# Side-chain replacements in a nanobody against a Bacillus PBt10-like protein

A phenylalanine on the N-terminal helix of the Bacillus PBt10-like protein sits among the aliphatic side chains of the site examined here. The binder is a nanobody, and its structures and binding effects, however plausible, are computed and not measured.

Target sequence: MLLKQFKEILEKGAIPIDQSDKLGKSLRQFDEIQYKNETYIIVWHPIYNEFVGSHESGNWISQTDLHKSVWIKNLKDSFV

Starting nanobody: QVQLVETGGGLVQAGGSLRLSCAASGNISRILYLGWYRQAPGKQRELVAAIILYIIIEYADSVQGRFTISRDNAKNAVYLQMNSLTPEDTAVYFCNAMIQLGSPSGRIHEYWGQGTQVTVSS

In silico complex, binder last:
């Protein structure tokens, strides 16, 4: 993915992922979530064909764990 | 102020290897996109490899299996290991990134390095 394409997806806003956090908030692509005291970013994984929570360590959590999270914010809110 | 600085370019014979480095300096919270691009004379700049949101790694078809992108979070650095080089790999290589400044609530900006020349002789 070109940086231009990544920026365009981020600017156009997150698509819904048809999941809610543990408090019932609807989750979207590029949401930041808290799970087990770590922060993850929701991203489409093109190899596993699912939305995952990506961690800066290189770890990730599967789509089935997203309902156990708490929403923090969306990355687009920090984009200028 | 963030600066990206590429190193590791040079002259190499066909079949050889080079390792490019890109170091980011400044008030960095998170690096959300890391990419290597290249531009040969008279050609458009093309994507070579990218790391997207820590875990998504992509390569151009022309370098798949020969090049490996990696990152070192502690050093805010990204690397491109280039193996089995051919004259068609000759270009200026640029690193680029989307970087969040200061804190996890900081603004996200795009940065480009100035480039490093890679020349592959036959």

Numbering is sequential along each chain and follows no antibody scheme. In the starting model, that phenylalanine, target F6, touches binder Y33 in CDR1, I52 and L53 in CDR2, and M98 in CDR3. Each variant is made from, and compared with, the running best, initially the starting design.

## L32M

L32M in CDR1 is computed to be neutral and is not kept. Leucine rests against target L75, whereas methionine meets F6 in a shifted pose, so one nonpolar contact may compensate for the other.

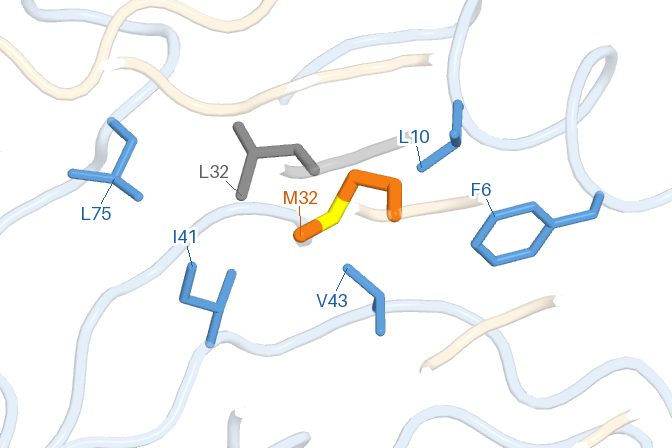
L32M near target F6 and L75, with the old side chain gray, the new one orange and target residues blue. Dashes in these pictures mark polar contacts in a single prediction; some don't hold up in repeat predictions, and the text doesn't count them.

## E110K

In CDR3, E110K is computed to be unfavorable. Glutamate forms a salt bridge with target K7, while lysine only lies against L2 and L3. Losing the charge pair probably contributes to the cost.

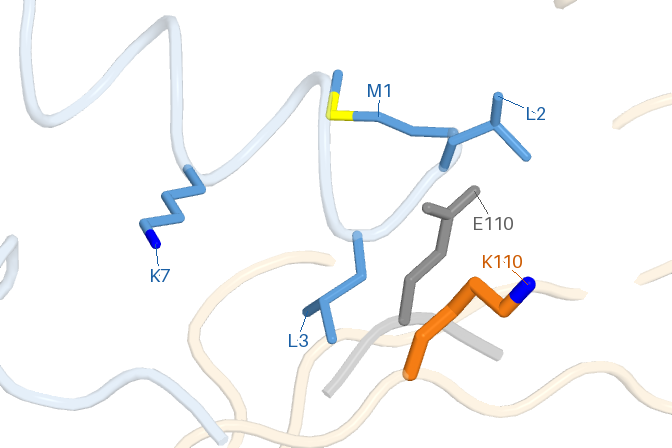
E110K beside target L2, L3 and K7.

## E58K

The CDR2 replacement E58K is computed to be strongly unfavorable. Glutamate hydrogen-bonds to the backbone of target M1. Lysine cannot accept such a bond, but the variant yields no reliable pose in which to examine this.

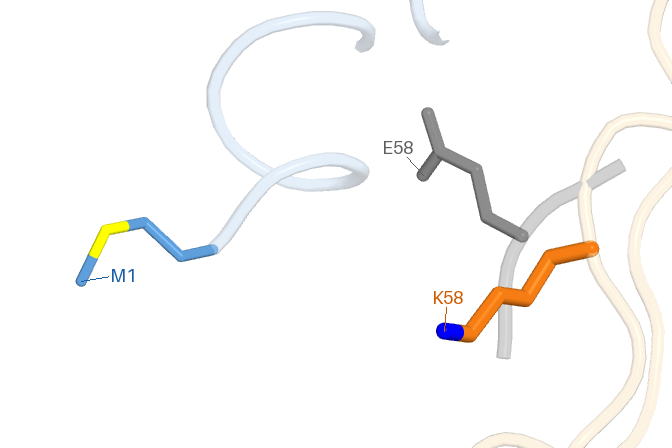
E58K with target M1.

## E58I

At the same position, E58I is computed to be unfavorable. Isoleucine touches target L3 in a shifted pose and gives up the bond to M1. Nonpolar contact seems a poor substitute for a hydrogen-bond acceptor here.

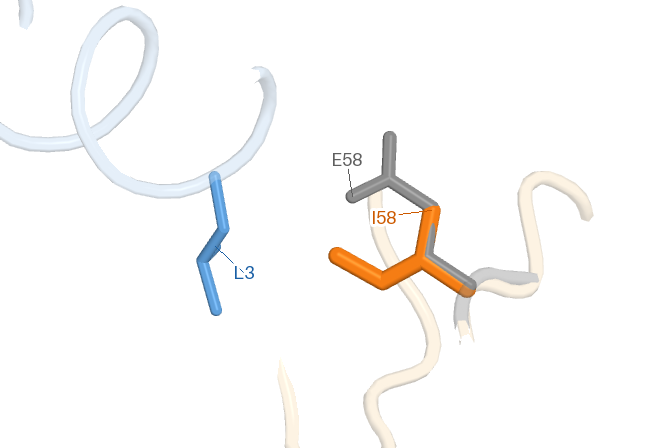
E58I near target L3, with the old binder superimposed on the new pose.

## I56G

A strongly unfavorable effect is computed for I56G in CDR2. Isoleucine lies against target H45 and P46, whereas glycine holds no lasting contact and the pose moves. Lost packing and a more flexible loop may both contribute.

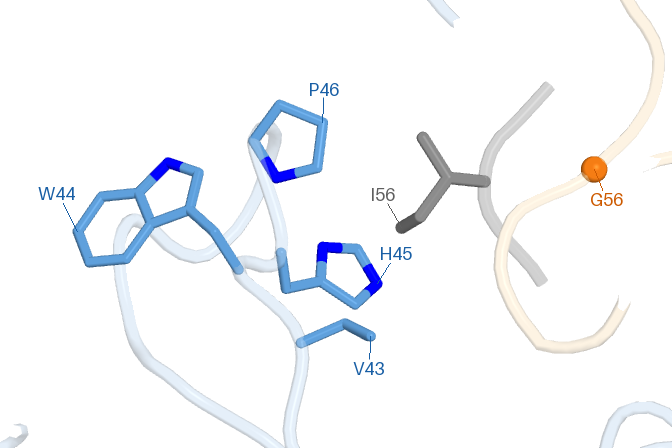
I56G beside target H45 and P46.

## R30E

R30E, a charge reversal in CDR1, is computed to be unfavorable. Arginine pairs with target E32, while glutamate only grazes target I41 and S54 to E56 in an altered pose. The acidic target residues E32 and E56 probably make this a poor place for negative charge.

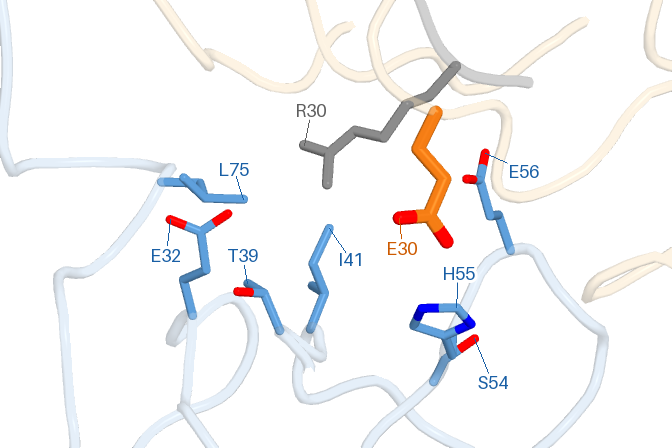
R30E among target E32, I41 and E56.

## I108S

Little change is computed for I108S in CDR3, and it is not retained. Isoleucine contacts target S78 and F79, with a main-chain hydrogen bond to S78, whereas serine merely brushes target F30. The pose shifts, and new contacts between binder Y33 and target K7 and L10 may offset the loss.

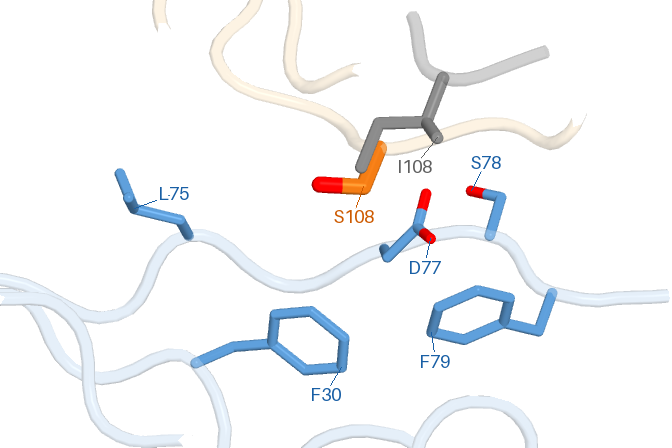
I108S with target F30, S78 and F79.

## L53R

L53R in CDR2 is computed to be unfavorable. Leucine nestles among target F6, F30, I41 and V43. Arginine hydrogen-bonds to target S54 but leaves that cluster as the pose changes, plausibly because burying a charge there is costly.

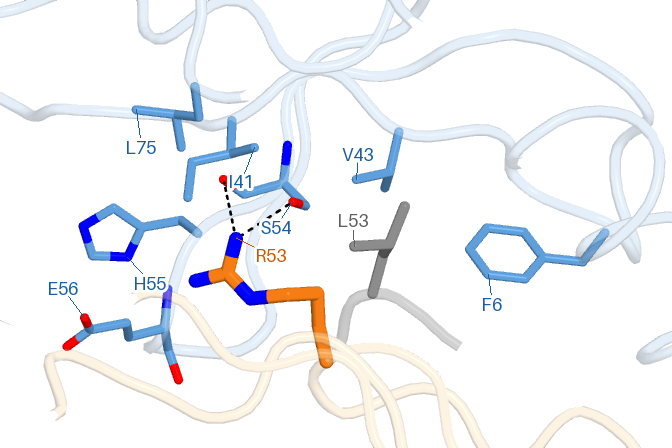
L53R near target F6, I41, V43 and S54.

## I56K

The computed effect of I56K is unfavorable. Contact moves from target H45 and P46 to L2 and I47 as the binder shifts. Together with the glycine variant, this suggests a preference for nonpolar bulk.

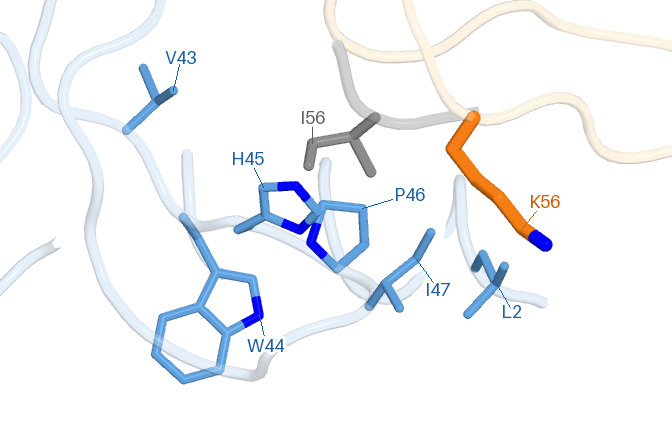
I56K with target L2, H45, P46 and I47.

## A50L

A50L enlarges a CDR2 side chain and is computed to be unfavorable. Alanine scarcely reaches target M1, while leucine presses on L3 in a displaced pose. The added volume may crowd the target's N terminus.

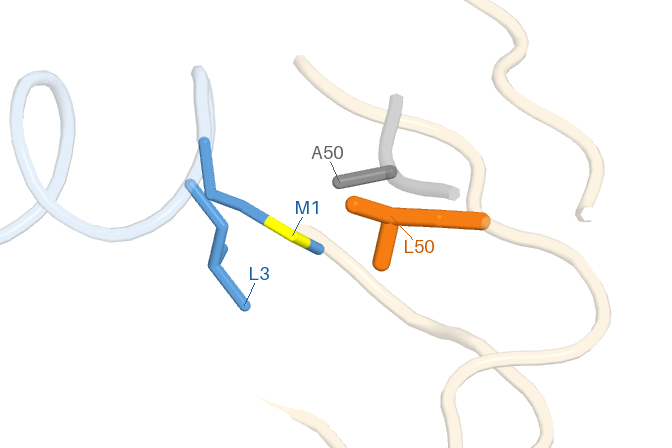
A50L beside target M1 and L3.

## R107P

R107P in CDR3 is computed to be favorable and becomes the running best. Arginine touches target V80, whereas proline meets F79. The pose also shifts: binder L32 trades target L75 for V43, and binder R30 gains target I41 while leaving the like charge of K73. Proline restricts the backbone and may favor this arrangement, although its own contact cannot be separated from the wider movement.

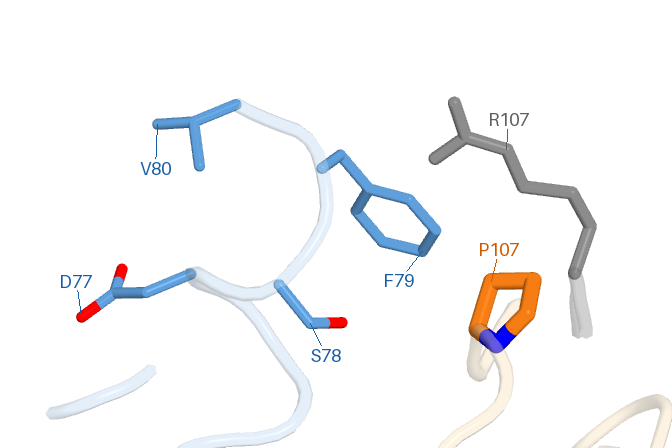
R107P near target F79 and V80.

## Y54F

With P107 in place, Y54F in CDR2 is computed to be strongly unfavorable. Both rings lie against target H55 and E56, so the contacts do not explain why removing the hydroxyl costs so much.

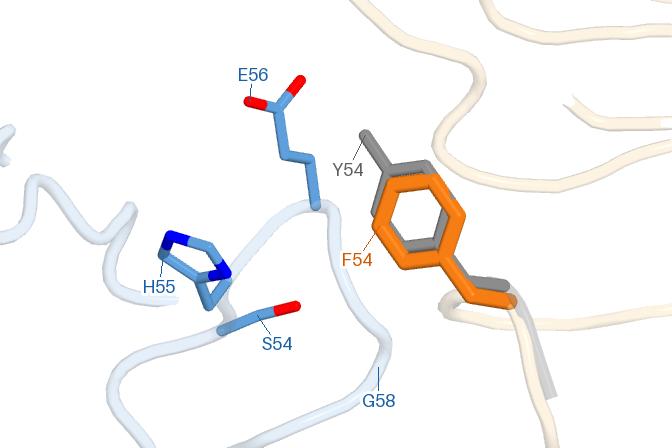
Y54F beside target H55 and E56.

## P104L

An unfavorable result is computed for P104L in CDR3. Proline only skims target E32, while the leucine backbone hydrogen-bonds to K73. The pose moves, and binder L32 returns from target V43 to L75, suggesting that part of the rearrangement seen with R107P is undone.

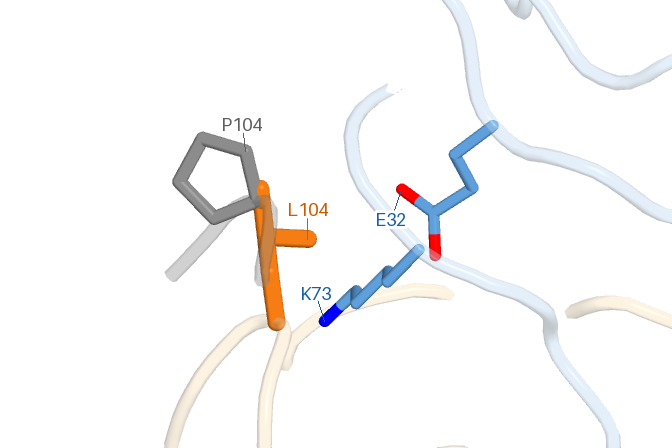
P104L with target E32 and K73.

## Q100R

Q100R in CDR3 is computed to be favorable and joins R107P in the running best. Glutamine hardly reaches target E32 and L75, whereas arginine forms a salt bridge with the first and lies along the second. Its long aliphatic stem and charged tip appear to suit this mixed surface.

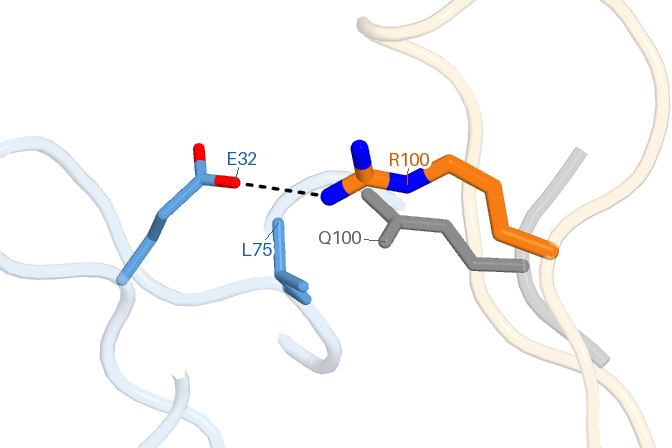
Q100R beside target E32 and L75.

## Y54F with R100 present

Repeated on the new running best, Y54F is again computed to be strongly unfavorable. Tyrosine sits against target E56 and G58, while phenylalanine only grazes this stretch, and binder I55 also loses target G58. The hydroxyl may help to seat the loop, although no hydrogen bond from it to the target is evident.

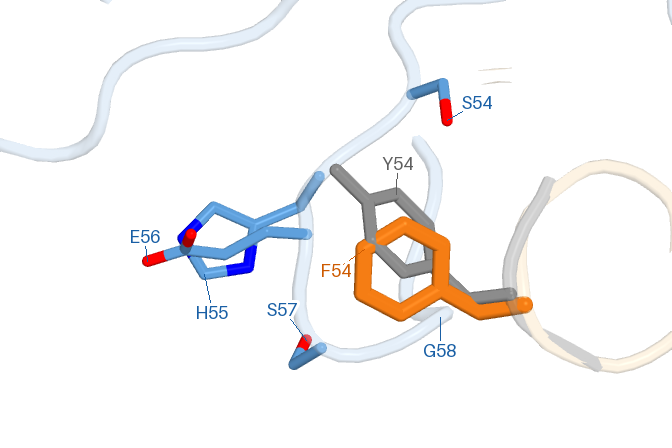
Y54F near target E56, S57 and G58.

## R100K

R100K is computed to be roughly neutral, so arginine stays. Lysine keeps the contact with target L75 but loses the E32 salt bridge and approaches the like charge of target K73. That bridge thus seems dispensable, perhaps because binder R30 gains one with target E56.

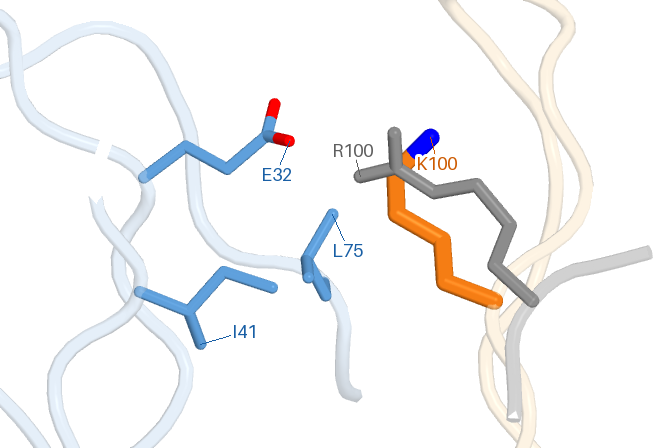
R100K with target E32, I41 and L75.

## L32V

Shortening a CDR1 side chain through L32V is computed to be strongly unfavorable. Leucine now spans target F6, L10, F30, I41 and V43, of which valine reaches only F6 and L10. Reach probably matters, which fits the tolerance of methionine in the starting design.

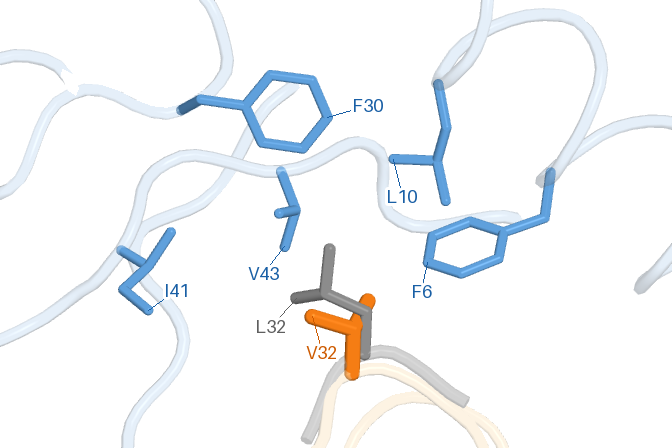
L32V among target F6, L10, F30, I41 and V43.

## L53H

For L53H, the computed effect is strongly unfavorable. Leucine contacts target F6 and V43, while the histidine variant cannot be placed with confidence. As with arginine, a polar group may be ill suited to this nonpolar surface.

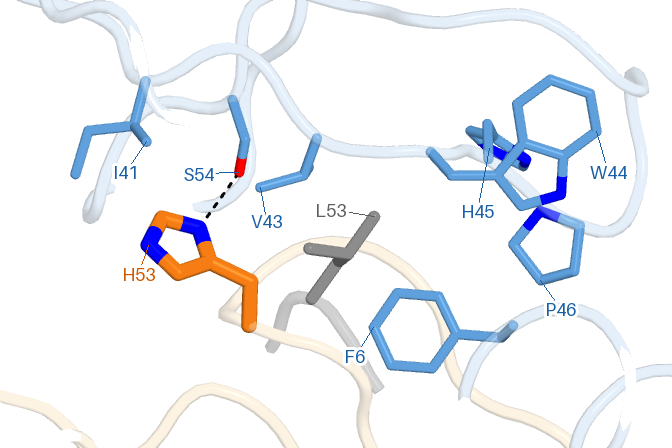
L53H near target F6 and V43.

## I52V

I52V in CDR2 is computed to be strongly unfavorable. Isoleucine touches target L2, L3 and F6. Valine, one carbon smaller, may underfill this space, but its pose is too uncertain to show this.

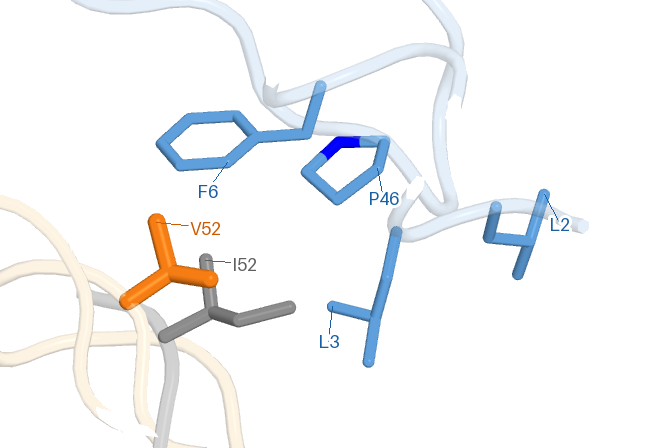
I52V beside target L2, L3 and F6.

## The design with Q100R and R107P

The best design overall carries Q100R and R107P. It is computed to be far more favorable than the start, and its interface is predicted with confidence.

Final nanobody: QVQLVETGGGLVQAGGSLRLSCAASGNISRILYLGWYRQAPGKQRELVAAIILYIIIEYADSVQGRFTISRDNAKNAVYLQMNSLTPEDTAVYFCNAMIRLGSPSGPIHEYWGQGTQVTVSS

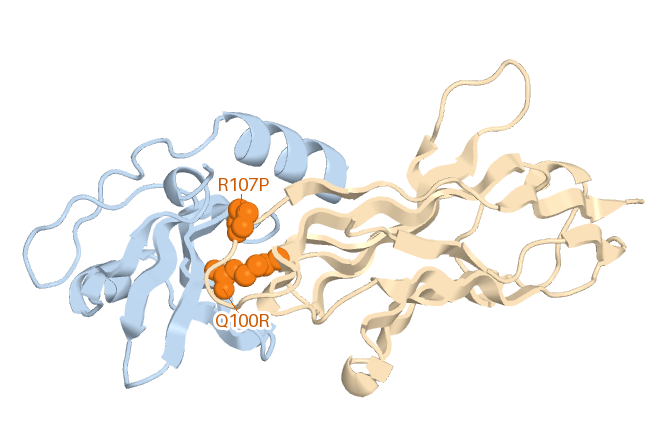
The whole final complex, with the target pale blue, the binder pale orange and the Q100R and R107P side chains as orange spheres.

## What the predictions favor

The predictions favor a closely fitted nonpolar core around target F6, formed by binder L32, Y33, I52 and L53. Position 32 needs the reach of leucine, position 52 prefers isoleucine to valine, and position 53 prefers leucine to the polar residues tried. Beside this core, the models favor a small residue at binder position 50, tyrosine at 54 and nonpolar bulk at 56.

Around the edge, binder E58 accepts hydrogen bonds from the target's N-terminal backbone, and binder E110 pairs with target K7. In CDR3, the predictions favor proline at 104 and 107, and a long basic residue at 100 that reaches target L75. They argue against shrinking the core side chains, removing the hydroxyl of binder Y54, or reversing the charge at binder positions 30, 58 or 110.